# Interface edits in a minibinder against high-potential iron-sulfur protein

The target is high-potential iron-sulfur protein from Pseudomonadota.

Target sequence: MTDKISSRRFFLRLSAVSLLAPVLGRLSMAQEALSENDATASALGYKADASTVDDPGYKDGSTCLNCLQFKAGADNSGSCGLFPGKDVSAAGWCRAWVKKS

Starting binder sequence: GPFHFFFLFLFNLYLQAQLAAIKAEIKEIKKSIKTIKKVIKRYKRHAKKTKDKEQKKDLKKTIKYLKKAIKKLKKKLKKLKKEAKMIEEMIAAA

All structures and binding effects described here are computed predictions, and none has been measured.

## Trial 1: T35->K + Y43->T

T35->K + Y43->T is predicted to weaken binding, so the starting design remains the incumbent. On the binder's first helix, T35 rests against target L82 and P84, whereas lysine only grazes G81 and L82. Binder Y43 lies against target L68, Q69 and V98 and hydrogen-bonds to Q69, and the shorter threonine keeps none of these contacts. The binder shifts, its I36 gaining target L82 as its L59 loses target V98. Reduced packing is a plausible cause, though either edit could be responsible.

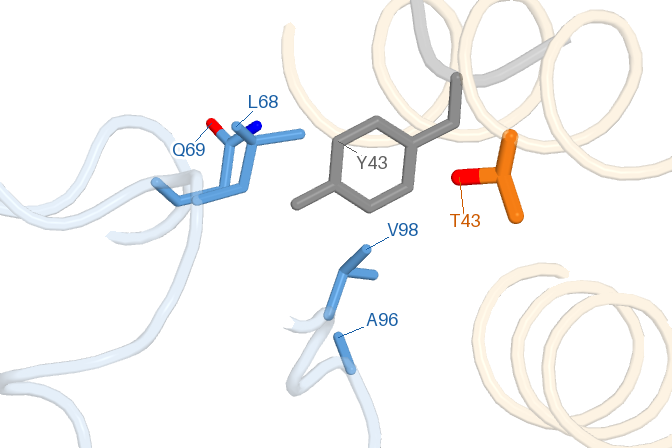
Y43->T is shown near target L68, Q69, A96 and V98, with the old side chain gray, the new one orange and target residues blue. Throughout, dashed lines are the polar contacts of just the one model drawn; the description keeps to bonds found in a majority of the models.

## Trial 2: A69->M + K72->R

With A69->M + K72->R, predicted affinity is lower than the incumbent's. On the second helix, methionine touches target A43 and L44 just as alanine does. Arginine gives up the lysine's contact with target A43, along with its close approach to the similarly charged R95. The binder moves, losing packing at target A39 and L82 and a hydrogen bond to Q69, which suggests that position 69 has little room for methionine.

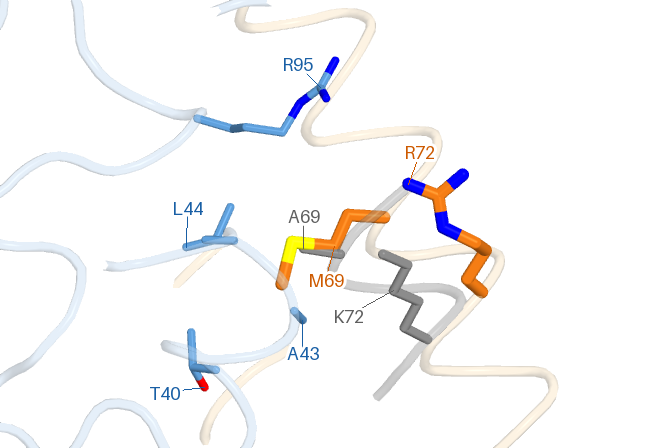
A69->M + K72->R is shown with target T40, A43, L44 and R95.

## Trial 3: I29->V + I36->M

The pair I29->V + I36->M is computed to be unfavorable. Valine, one carbon smaller than isoleucine, no longer reaches target A39. Further along the first helix, methionine settles against target T40 and L44, where I36 only brushes T40 and L82. That added packing may be too little to repay the lost contact or the cost of ordering a flexible side chain.

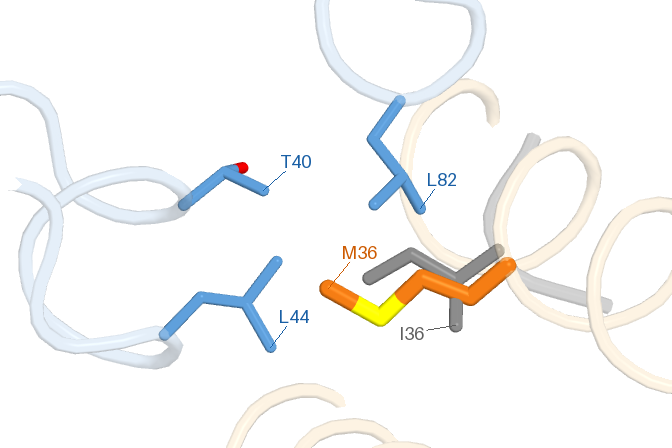
I36->M is shown with target T40, L44 and L82.

## Trial 4: S32->N + A69->G

S32->N + A69->G leaves predicted affinity about the same, and the incumbent stays. Asparagine preserves both the packing and the hydrogen bond that serine makes with target T40. Glycine removes the methyl group that meets target A43 and L44, leaving only faint contact, and the binder repositions. In this pairing, a smaller residue at 69 appears tolerable.

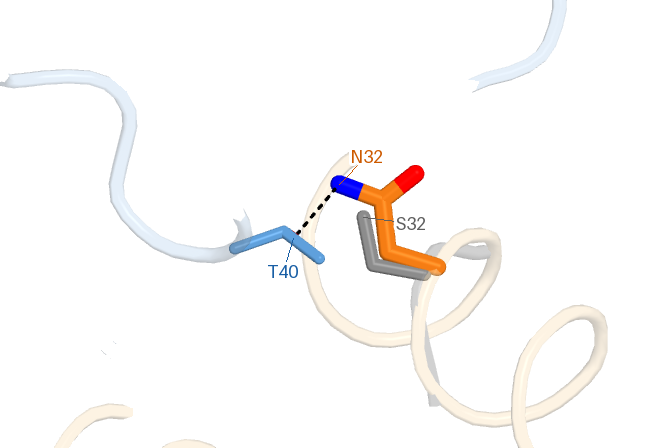
S32->N is shown beside target T40, with the old binder superimposed on the new pose.

## Trial 5: A21->T + S32->G

A21->T + S32->G is predicted to improve binding, and this design becomes the incumbent. Binder position 21 makes no lasting target contact with either residue. Glycine at 32 gives up the hydrogen bond to target T40 and scarcely meets it. Binder Y43 also loses its bond to target Q69, and binder L66 its contact with target L82. These losses do not explain the gain, and neither edit is tested alone.

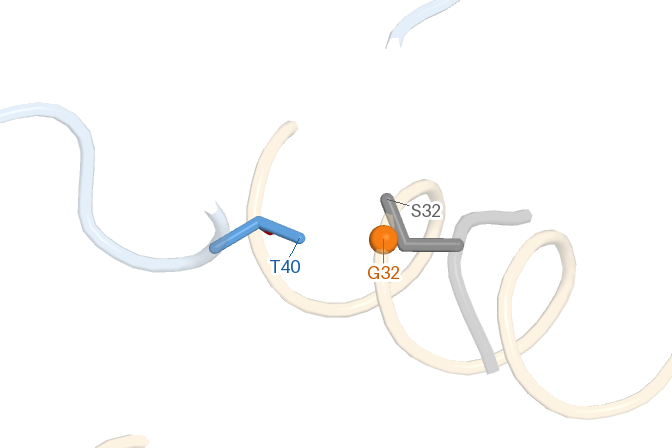
S32->G is shown beside target T40.

## Trial 6: Q55->K + K79->E

Predicted binding is essentially unchanged by Q55->K + K79->E, and neither edit is kept. Binder Q55, on the second helix, hydrogen-bonds to target S101 and the K99 backbone, while lysine retains only the S101 bond. Position 79 has no persistent target contact before or after. Binder R42 and Y43 gain hydrogen bonds to target Q69, possibly offsetting the loss.

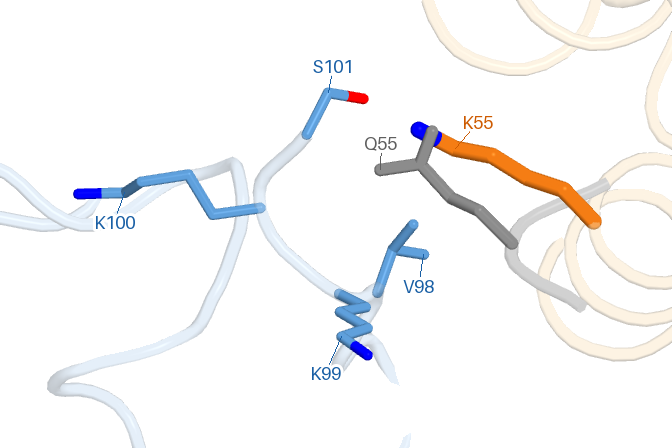
Q55->K is shown with target V98, K99, K100 and S101.

## Trial 7: Y65->N + M86->E

With Y65->N + M86->E the design is more likely to bind, by the model, and replaces the incumbent. Binder Y65 leans on R95 in a target loop. The compact amide of asparagine keeps that contact and adds a hydrogen bond to the R95 backbone, while binder L66 regains target L82. The new bond is a reasonable explanation, although the edit at 86, which has no stable target contact, could contribute indirectly.

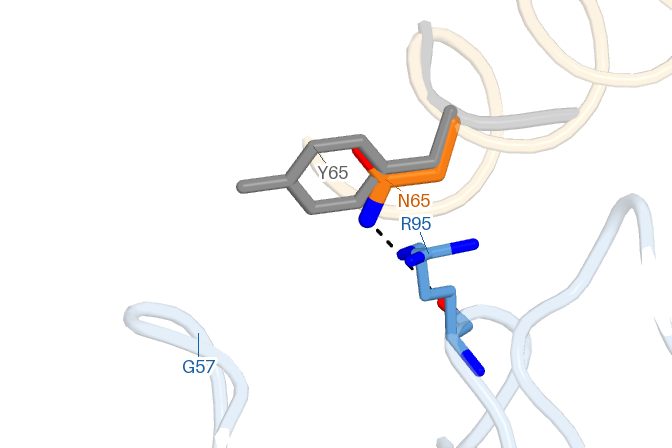
Y65->N is shown with target G57 and R95.

## Trial 8: I36->D + L66->V

I36->D + L66->V is predicted to impair binding. Binder L66 spans target L44, L82 and A96, but valine reaches only A96. Aspartate loses the contact of I36 with target T40 and puts a charge at the edge of the nonpolar L44 and L82. Binder K76 picks up target A39, apparently too little to compensate for thinner hydrophobic packing from both helices.

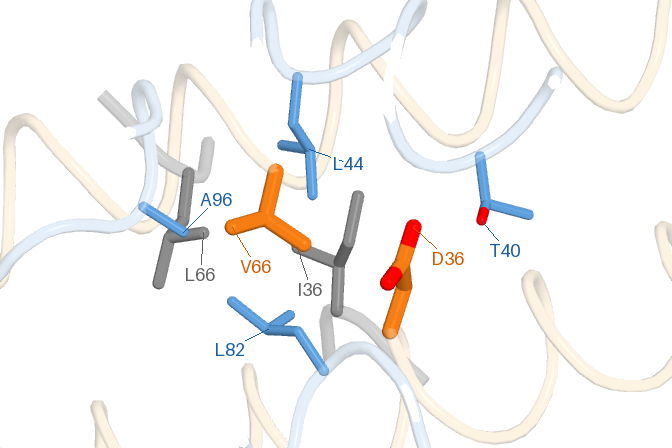
I36->D + L66->V is shown with target T40, L44, L82 and A96.

## Trial 9: L66->I + A69->N

Predicted affinity is much lower with L66->I + A69->N. Isoleucine touches target R95 in place of L44, L82 and A96. Asparagine exchanges alanine's nonpolar contacts with target A43 and L44 for hydrogen bonds to R95 and the A43 backbone. The binder slides, its T35 leaving target L82 and P84 for T40, and its E28 and K31 replacing I29 at target A39. New polar bonds seem a poor substitute for the original hydrophobic fit.

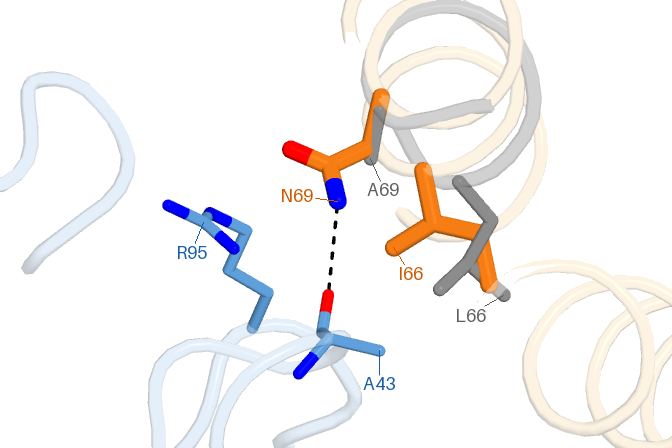
L66->I + A69->N is shown with target A43 and R95, with the old binder overlaid on the new pose.

## Trial 10: I29->W + H46->V

I29->W + H46->V is predicted to weaken binding greatly. Tryptophan still meets target A39, as isoleucine does, but valine loses the histidine's contact with target L68. The binder changes position, and its Q55 no longer bonds to target S101. The bulky indole may displace the first helix, or H46 may be a needed support; the trial cannot separate the two.

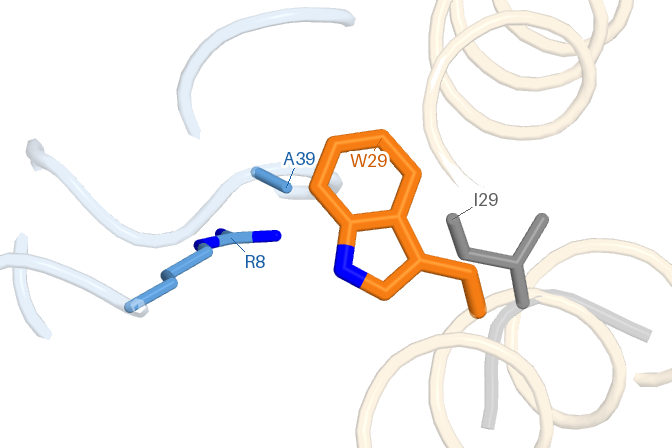
I29->W is shown with target R8 and A39, with the old binder superimposed on the new pose.

## Trial 11: I29->L + Y43->M

I29->L + Y43->M is computed to be roughly neutral, so the incumbent stands. Leucine meets target A39 more lightly than isoleucine. In this incumbent, binder Y43 contacts target Q69 and V98 and hydrogen-bonds to Q69 and the A96 backbone. Methionine keeps only the Q69 packing, and binder Q55 loses its bond to the target K99 backbone. The tyrosine's hydrogen bonds thus appear dispensable here.

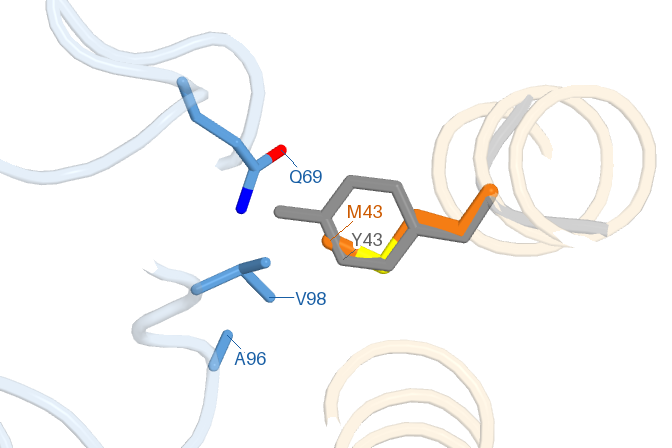
Y43->M is shown with target Q69, A96 and V98, with the old binder overlaid on the new pose.

## Trial 12: Y43->N + T62->I

Y43->N + T62->I makes little difference to predicted affinity and is not carried forward. Asparagine reduces the tyrosine's network to a glancing contact with target Q69. Isoleucine keeps threonine's packing against target A96 and V98 but lacks the hydroxyl for its bond to the W97 backbone. Binder Q55 again loses its bond to target K99. Retained nonpolar contact may make up for these polar losses.

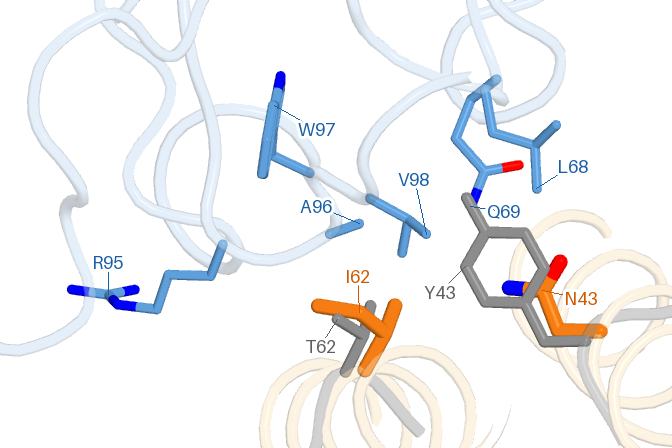
Y43->N + T62->I is shown with target L68, Q69 and R95 through V98.

## Trial 13: T35->F + R42->L

With T35->F + R42->L the design is about as likely to bind, by the model, and the incumbent is retained. Phenylalanine keeps threonine's contact with target P84 but not L82, and leucine cannot form the arginine's hydrogen bond to target Q69. Binder I36 and V39 gain packing with target L82 and Q69, respectively, so neighboring side chains may cover for both losses.

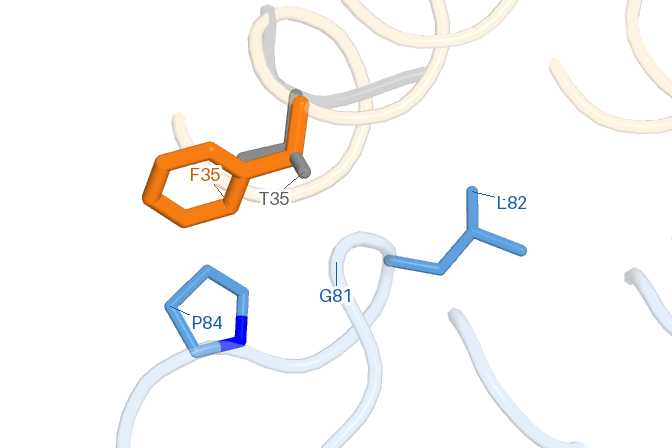
T35->F is shown with target G81, L82 and P84.

## Trial 14: V39->W + L73->M

V39->W + L73->M lowers predicted affinity. Tryptophan keeps valine's contact with target L82, extends to Q69 and G81, and hydrogen-bonds to the G81 backbone. Methionine holds target T40 and A43 but loses leucine's reach to A39. Binder Y43 and Q55 lose their bonds to the target backbone, and binder H46 leaves target L68. The large ring's local gains may come at the expense of the wider fit.

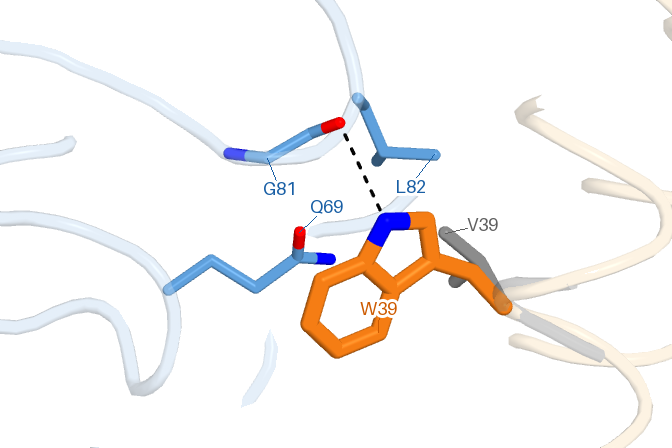
V39->W is shown with target Q69, G81 and L82, with the old binder superimposed on the new pose.

## Trial 15: T62->L + A69->L

T62->L + A69->L is computed to be unfavorable. Leucine at 62 keeps target A96 but loses V98 and the bond to the W97 backbone. Leucine at 69 only skims target A43 and R95, where alanine sits against A43 and L44. The binder shifts, and its first helix loses contacts with target A39, T40 and P84. As with methionine and asparagine, extra bulk at 69 may be pushing the surfaces out of register.

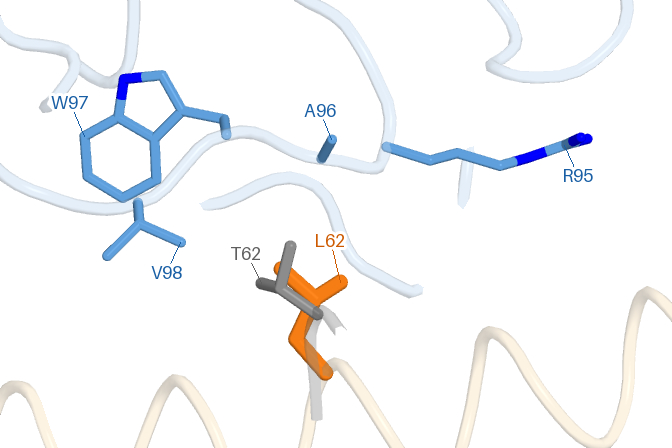
T62->L is shown with target R95, A96, W97 and V98.

## Trial 16: T62->A + E83->D

T62->A + E83->D is predicted to strengthen binding and gives a new incumbent. Alanine retains target A96 while giving up V98 and the W97 backbone bond. Neither acid at binder position 83 has a lasting target contact. Binder E54 and Q55 now lie against target K99, and binder D58 against target V98. A smaller residue at 62 may let the second helix settle closer to this loop, though its effect is not isolated.

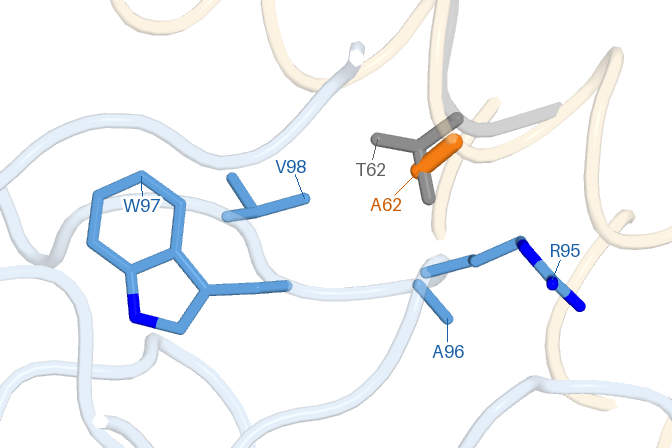
T62->A is shown with target R95, A96, W97 and V98.

## A21->T + S32->G + T62->A + Y65->N + E83->D + M86->E

The best design carries these edits from trials 5, 7 and 16. Its predicted affinity is much higher than that of the starting design, and its interface is modelled with confidence.

Final binder sequence: GPFHFFFLFLFNLYLQAQLATIKAEIKEIKKGIKTIKKVIKRYKRHAKKTKDKEQKKDLKKAIKNLKKAIKKLKKKLKKLKKDAKEIEEMIAAA

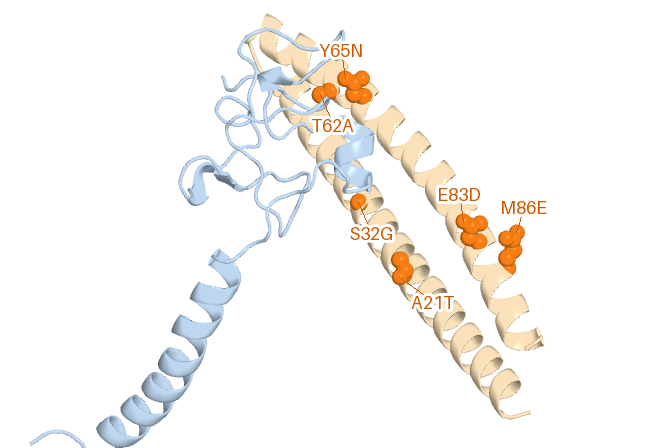
The final complex is shown with the target pale blue, the binder pale orange and side chains that differ from the start as orange spheres.

## What the target wants from a binder

The predictions favor a closely fitted nonpolar center, although paired edits make each positional preference an inference. Binder L66 bridges target L44, L82 and A96, while binder I29, I36, A69 and L73 cover the helical patch of target A39, T40, A43 and L44. Binder T35 and V39 meet target L82. Leucine is favored at 66 and 73, isoleucine at 36, valine at 39, and isoleucine or leucine at 29. Small residues also feature, with glycine at 32 and alanine at 62 and 69.

Around this center, the predictions favor polar side chains that meet the target's loops. Binder N65 bonds to the target R95 backbone, and binder Q55 to target K99 and S101. Acidic binder residues, untested here, form salt bridges: E54 and D58 with target K59, and D52 with target K99. Binder R42 and Y43 bond to target Q69 but appear replaceable in some pairings.

The predictions argue against residues larger than alanine at binder position 69, beta-branched residues at 66, tryptophan at 29 or 39, and charges at 35 or 36 beside target L82. They favor preserving the fit of both helices over adding a local contact or hydrogen bond that disturbs it.